# Mutations in a minibinder against the HopJ type III effector protein

Target, HopJ type III effector protein: MTLNKLTTITNLITQLRSTPDNIEFASVMQVISQFYTYTPTTFSNGLLLNAAGSNEGSCKIFYFAQLHELTELETLNLFGNFYRNDVLENPAGTDHGNIRNFILTGWSGVKFDGLALIRLS

Starting binder: MPNETPAERRERREKESREITKGMSREEKLDYQKFYLKLFGPEAQLDIIEAAEEAAAAGKPLPQV

Structure prediction before any mutation:
């Protein structure tokens, strides 16, 4: 059980760093739910304020990426096709505001009001 | 300066940006996205917030994660 948890997170990060185009958002959500307790948490991202319970995919991904000290590009790739297709293929779009704001201000713009993720093990 | 609504302006900008970035690599598209957001700075961030609020108020929220 414990070895599988470490292997699964390690495998995700290894894949993120070697073949990031293969990362799927649903797989990231599954890994996070398997290894962390999630608490809805208010966070800001540039000018965008996310109330606790809104935009939970972004909440989980940004907190997870911060815990693992991922680069901005690595963090973007955790959004999978929401980043690769919805955002990059429509640069002037207004959907997925958290992905778009993170492209602009990166880690300097992200601040959490509490602990969104706590490791289960 | 055409007599376009804010929604028509956003739609035009979306079309123009897709044409400009057609054929770019993913790295080049990310660089363009950063350039677009810097060029329109606070306006782009406010457009994102306003469009999301307008869509939610109409009962058709924009895709978000």
């Amino acid at each position: 059980m414990t070895l599988n948890k470490l292997t699964t997170i390690t495998n995700l990060i290894t894949q993120l760093r070697s073949t990031p185009d293969n990362i799927e958002f649903a797989s990231v959500m599954q890994v996070i739910s398997q290894f962390y307790t999630y608490t809805p948490t208010t966070f800001s991202n540039g000018l965008l304020l996310n109330a606790a319970g809104s935009n939970e995919g972004s909440c989980k991904i940004f907190y997870f990426a911060q815990l693992h000290e991922l680069t901005e590009l690595e963090t973007l790739n955790l959004f999978g096709n929401f980043y690769r297709n919805d955002v990059l293929e429509n640069p002037a779009g207004t959907d997925h505001g958290n992905i778009r704001n993170f492209i602009l201000t990166g880690w300097s713009g992200v601040k959490f009001d509490g602990l969104a993720l706590i490791r289960l093990s | 300066m055409p007599n376009e609504t804010p929604a028509e302006r956003r739609e035009r900008r979306e079309k123009e940006s897709r044409e400009i970035t057609k054929g770019m690599s993913r790295e080049e598209k990310l660089d363009y996205q950063k350039f677009y957001l810097k060029l329109f700075g606070p306006e782009a961030q406010l457009d994102i917030i306003e469009a999301a609020e307008e869509a939610a108020a109409a009962g058709k929220p924009l895709p978000q994660v």

All structures and binding outcomes described here are computed rather than measured.

## Ser17 to Leu, Phe35 to Gly, Leu46 to Gln

Relative to the starting binder, these mutations make the predicted interaction stronger. Ser17 hydrogen-bonds to the backbone of target Ala92 and touches Pro91; Leu17 instead lies against both, which may suit these small nonpolar loop residues. Positions 35 and 46 make no steady target contact before or after. No single mutation can be credited, and all three enter the parent sequence, the best design so far.

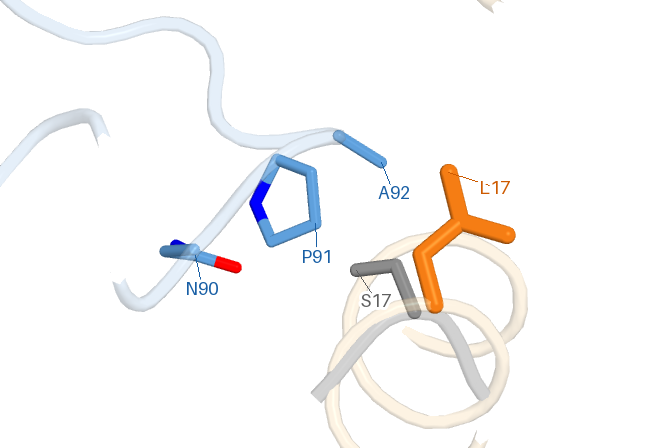
Ser17 to Leu beside target Asn90, Pro91 and Ala92, with the old side chain gray, the new one orange and target residues blue. Throughout, dashed lines are the polar contacts of just the one model drawn; the discussion ignores those that don't recur across predictions.

## Glu50 to Gln

Compared with the parent sequence, this variant shows essentially no change in predicted affinity. Neither side chain at this helix 3 position stays in contact with the target, so the charge probably matters little. Glu50 is retained.

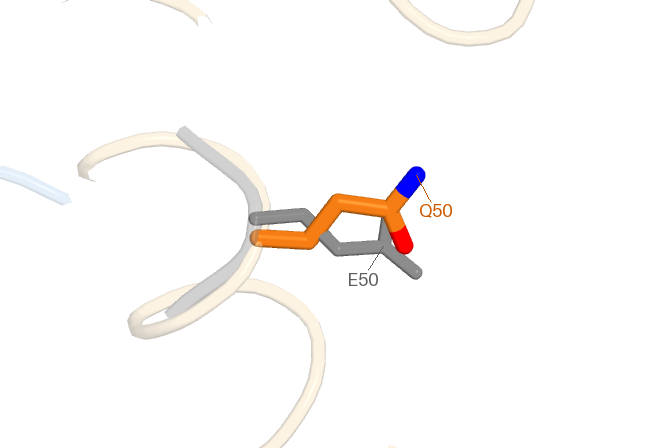
Glu50 to Gln, with no target residue close enough to be drawn.

## Arg13 to Phe, Arg18 to Gln, Leu37 to Lys

With these mutations, the modelled binder appears to bind much less tightly. In helix 1, position 13 loses target Ala92, and position 18 trades its hydrogen bond to Asn90 for one to the Glu89 backbone. In helix 2, Lys37 keeps target Leu104 and bonds to the Pro91 backbone but loses Ile103. A charge may fit this hydrophobic patch poorly. None is kept.

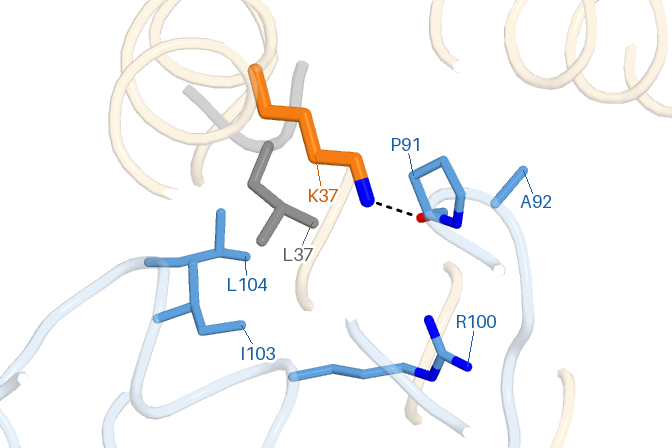
Leu37 to Lys near target Pro91, Ile103 and Leu104.

## Glu14 to Phe, Leu17 to Met, Arg18 to Lys

The predicted call for this step is much worse. In the parent sequence, Glu14 and Arg18 both hydrogen-bond to target Asn90, while Leu17 covers Pro91 and Ala92. The variant cannot be placed reliably on the target, so its contacts are unknown. Phenylalanine's inability to replace the Glu14 bond may contribute. The set is discarded.

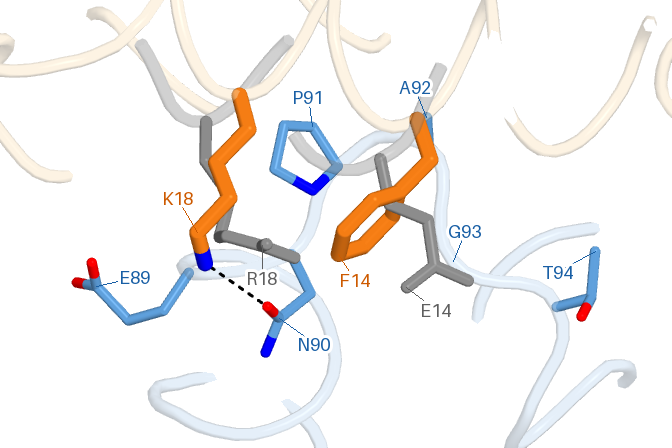
Glu14 to Phe and Arg18 to Lys beside target residues Glu89 to Thr94.

## Glu14 to Leu, Arg18 to Asn, Leu30 to Ile

When these mutations are made, predicted binding goes down. Both hydrogen bonds to target Asn90 disappear: Leu14 rests on Ala92 and Thr94, and the shorter Asn18 only grazes Ala92. Ile30 keeps target Leu88 but loses Leu76 and Ile103. Salt bridges from binder Arg26 and Lys29 also go, so polar and hydrophobic losses could both contribute. The parent sequence stands.

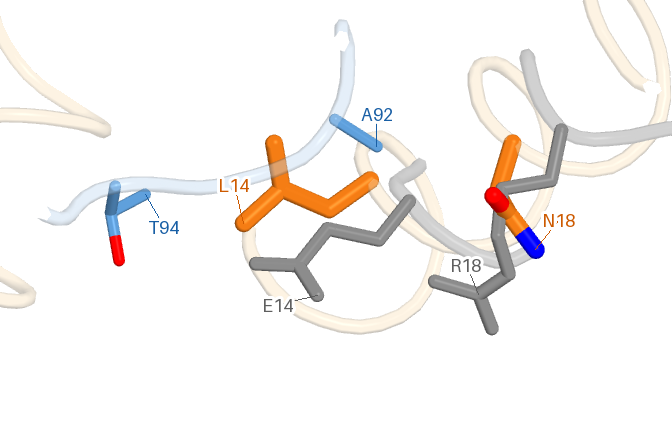
Glu14 to Leu and Arg18 to Asn near target Ala92 and Thr94, with the old binder overlaid on the new pose.

## Gly41 to Ile

All told, the Ile41 variant is predicted to bind more strongly. Gly41, in the loop between helices 2 and 3, has no lasting target contact, and isoleucine only brushes target Leu104. Elsewhere, binder Arg10 gains target Thr94 and Glu14 bonds to the Ala92 backbone, while Arg13 and Leu17 lose Ala92. The effect may therefore be indirect, through a stiffer loop. Ile41 joins the parent sequence.

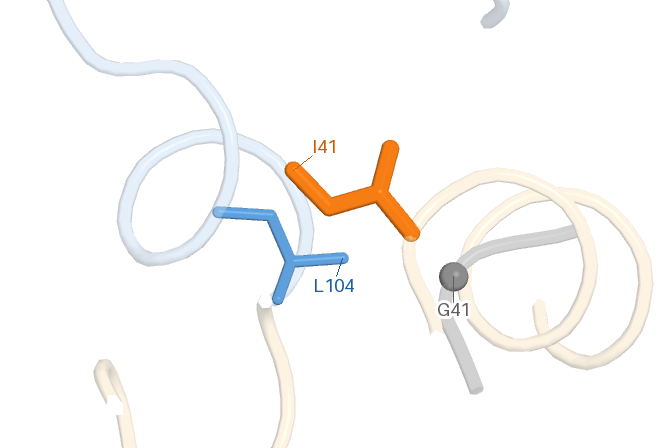
Gly41 to Ile beside target Leu104.

## Glu14 to Gln, Leu17 to Ser, Pro63 to Lys

Relative to the parent sequence, these mutations make the predicted interaction much weaker. Gln14 hydrogen-bonds to target Asn90, and Ser17 takes over the bond Glu14 made to the Ala92 backbone. In the tail, Lys63 preserves proline's backbone bond to target His96 and adds a salt bridge to Asp86. These contacts do not explain the drop, although losing proline may loosen the tail. The set is dropped.

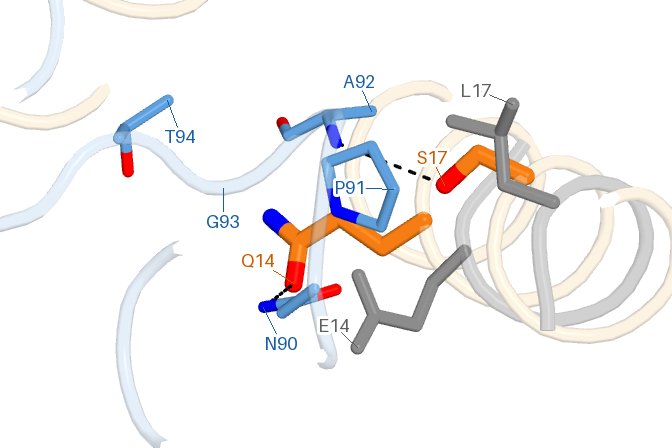
Glu14 to Gln and Leu17 to Ser along target Asn90 to Thr94, with the old binder overlaid on the new pose.

## Arg18 to Leu, Arg26 to Glu, Lys29 to Arg

The binder carrying these mutations shows a large loss of predicted affinity. In the parent sequence, Arg18 hydrogen-bonds to target Glu89 and Asn90, while Arg26 and Lys29 form salt bridges with Asp21 and Glu89, respectively. No dependable pose emerges for the variant. Leucine cannot make the side-chain bonds, and Glu26 might repel target Asp21. None is carried forward.

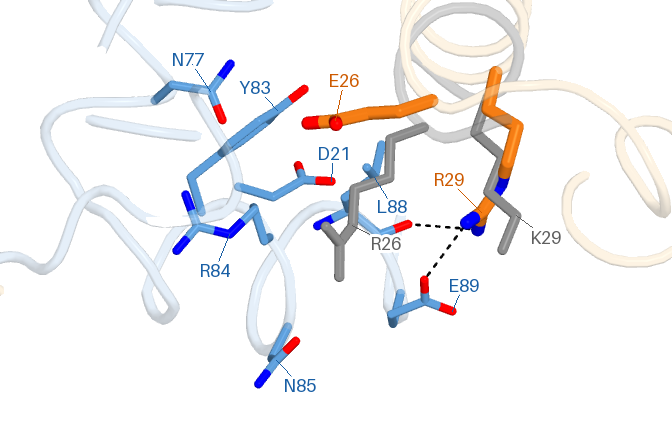
Arg26 to Glu and Lys29 to Arg near target Asp21, Arg84, Leu88 and Glu89.

## Glu14 to Gln, Leu30 to Phe, Gln33 to Leu

With these mutations, the binder is predicted to bind far less tightly. Gln14 touches target Ala92 and Gly93 without the backbone bond Glu14 made. Phe30 adds target Leu73 to its Leu76 and Ile103 contacts, while Leu33 gains Ile103 but loses the hydrogen bond to the Leu88 backbone. Extra hydrophobic contact apparently fails to offset the polar losses. The parent sequence is unchanged.

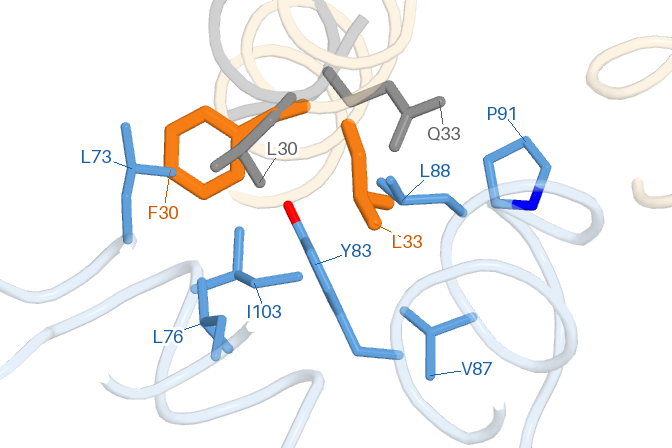
Leu30 to Phe and Gln33 to Leu among target Leu73, Leu76, Leu88, Pro91 and Ile103.

## Lys34 to Tyr, Ala51 to Lys, Gln64 to Ala

The computed call here is much worse. Lys34 touches only target Ile103, whereas Tyr34 also reaches Leu73, Leu76 and Leu88. Position 51 stays on target Thr94, and position 64 remains marginal. The binder shifts, however, and its Arg10 and Glu14 lose contacts with the target's Asn90 to Thr94 loop. The bulky ring may displace it. These mutations are set aside.

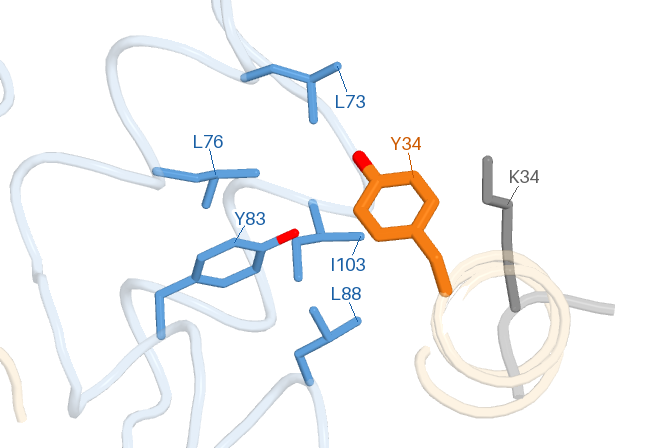
Lys34 to Tyr near target Leu73, Leu76, Leu88 and Ile103, with the old binder overlaid on the new pose.

## Gln33 to Glu, Lys38 to Glu, Asp47 to Tyr

Making these mutations sends predicted binding sharply down. In the parent sequence, Gln33 bonds to the backbone of target Leu88, Lys38 lies against Leu104, and Asp47 skims Thr94. The variant's position is too uncertain to assign contacts. Glutamate lacks glutamine's hydrogen-bond donor, and two acidic groups may suit this largely nonpolar surface poorly. None is kept.

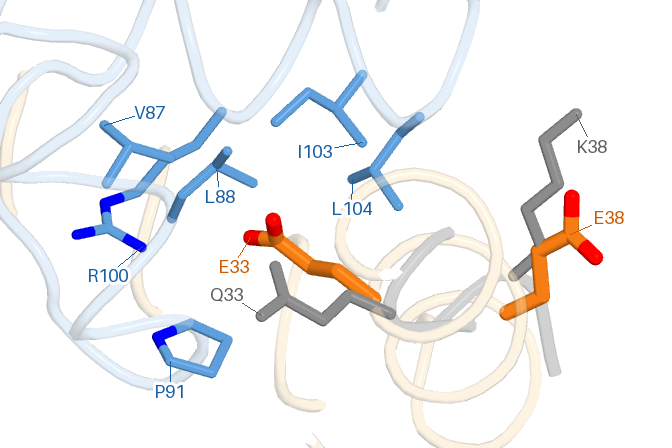
Gln33 to Glu and Lys38 to Glu near target Leu88, Pro91, Ile103 and Leu104.

## Glu14 to Lys, Arg26 to Thr, Glu27 to Gln

Overall, this variant is predicted to bind much more weakly. The original residues engage the target at three places: Glu14 at Asn90 to Ala92, Arg26 at Asp21, Arg84 and Leu88, and Glu27 at Leu73. No credible complex is obtained afterwards. The charge reversal at 14 and removal of the Arg26 salt bridge are both plausible causes. The parent sequence stands.

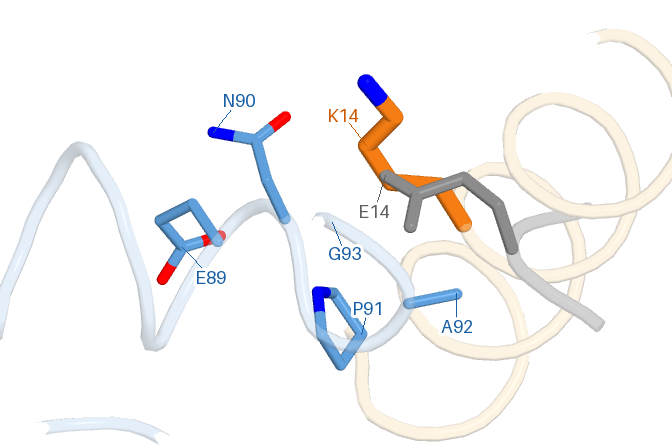
Glu14 to Lys beside target residues Glu89 to Gly93.

## Lys38 to Leu

Relative to the parent sequence, Lys38 to Leu makes the predicted interaction much weaker. Both side chains, in helix 2, rest against target Leu104, so the contacts do not explain the result. Lysine's charge or flexibility may matter even beside a hydrophobic partner. Lys38 is retained.

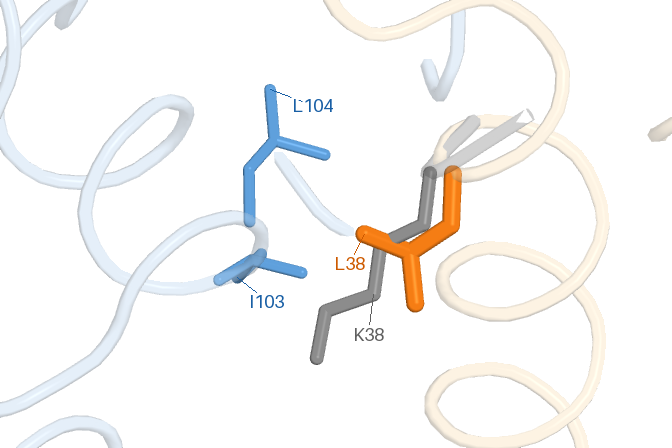
Lys38 to Leu beside target Ile103 and Leu104.

## Arg10 to Glu, Gln45 to Asn

The binder carrying this pair shows a steep loss of predicted affinity. In the parent sequence, Arg10 lies on target Thr94, and Gln45 in helix 3 touches Leu47 and hydrogen-bonds to Asn101. The variant has no well-defined pose. Asparagine may be too short for that bond, or Glu10 may be unwelcome near target Asp95. Both are discarded.

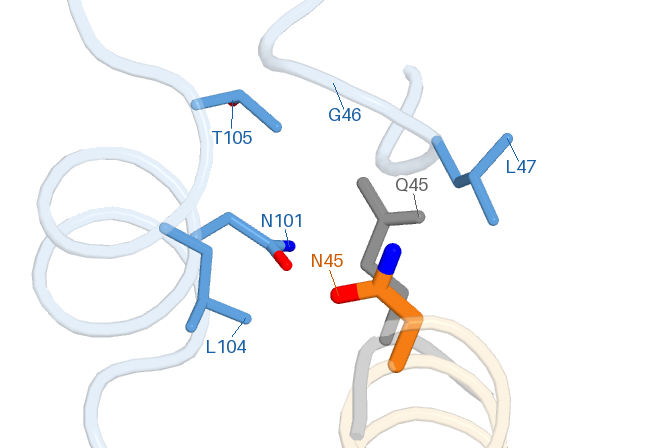
Gln45 to Asn near target Leu47, Asn101 and Leu104.

## Glu14 to Gln, Gln64 to Thr

With this pair, the modelled binder appears to bind more tightly. Gln14 keeps the bond to the target's Ala92 backbone and adds one to Asn90, consistent with an amide that both donates and accepts. In the tail, Gln64 only grazes target Asn55, whereas Thr64 hydrogen-bonds to it. Gln14 also occurs in two unfavorable combinations above, so its own contribution is uncertain. Both mutations enter the parent sequence.

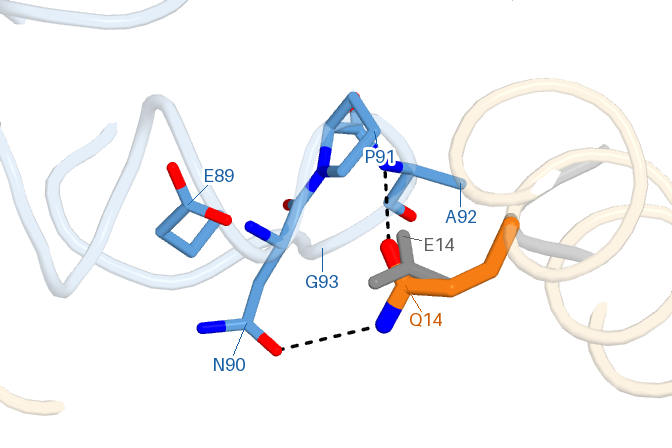
Glu14 to Gln beside target Asn90, Pro91 and Ala92.

## Ile49 to Trp, Leu62 to Asn

The predicted call for this step is worse. Trp49 in helix 3 adds target Leu47 to the existing Leu48 contact, but Asn62 gives up leucine's packing on Thr94 and Asp95. Binder Gln14 loses its bond to target Asn90, and Val65 rearranges its backbone bonds. Weaker anchoring of the tail may outweigh the added aromatic contact. Neither is kept.

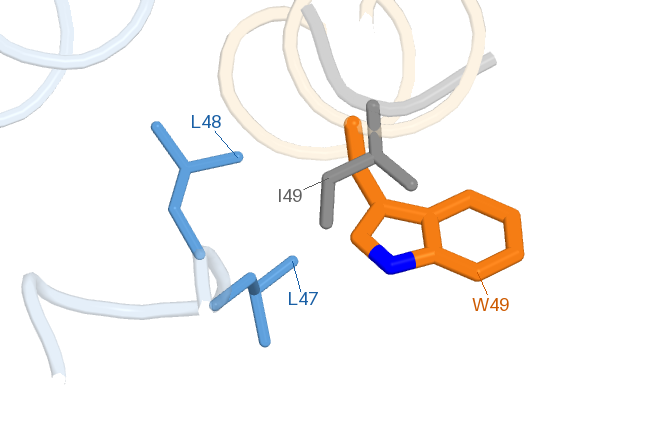
Ile49 to Trp beside target Leu47 and Leu48.

## Gln14 to Arg, Glu27 to Ser, Lys38 to Gln

When these mutations are made, predicted binding falls steeply. Arg14 loses glutamine's hydrogen bonds to target Asn90 and Ala92, and binder Arg18 also releases Asn90. Ser27 no longer reaches target Leu73, and Gln38 scarcely meets Leu104. The loss may be shared among all three sites. The parent sequence is unchanged.

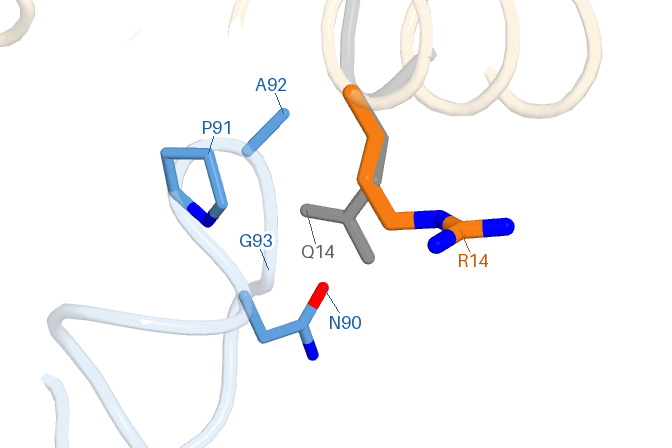
Gln14 to Arg beside target residues Asn90 to Gly93.

## Best design and target preferences

The best design carries Gln14, Leu17, Gly35, Ile41, Gln46 and Thr64. It is predicted to bind far better than the starting binder, with a confidently modelled interface.

Final sequence: MPNETPAERRERRQKELREITKGMSREEKLDYQKGYLKLFIPEAQQDIIEAAEEAAAAGKPLPTV

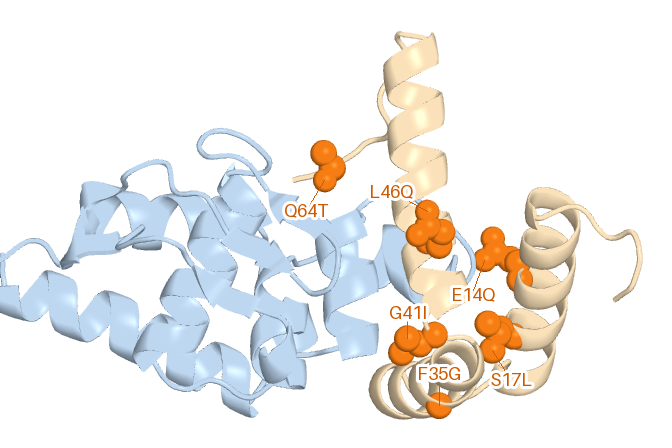
The final complex, with the target pale blue, the binder pale orange and side chains that differ from the start as orange spheres.

Most mutations are tested in groups, so preferences at single positions are largely inferred. In helix 1, the predictions favor hydrogen-bonding side chains at 14 and 18 (Gln and Arg) facing target Glu89, Asn90 and Ala92, with nonpolar Leu17 on Pro91 and Arg10 on Thr94. In helix 2, they favor basic residues at 26 and 29 opposite target Asp21 and Glu89, leucine at 30 against Leu76, Tyr83 and Ile103, an amide at 33 for the Leu88 backbone, and lysine at 38 beside Leu104.

In the following loop, Ile41 is preferred to glycine. Helix 3 presents Gln45 to target Asn101 and aliphatic Ile48 and Ile49 to Leu48. The tail uses Leu62 on target Thr94 and Asp95, the Pro63 backbone at His96 and Thr64 at Asn55. Binder Val65, never varied, sits against target Phe25, Phe79 and Phe82.

The predictions argue against hydrophobic or basic residues at 14, replacing Arg18, Arg26, Gln33 or Lys38, and aromatic bulk at 30 or 34. Added hydrophobic contact is not favored when it costs hydrogen bonds to the target's Leu88 to Ala92 stretch.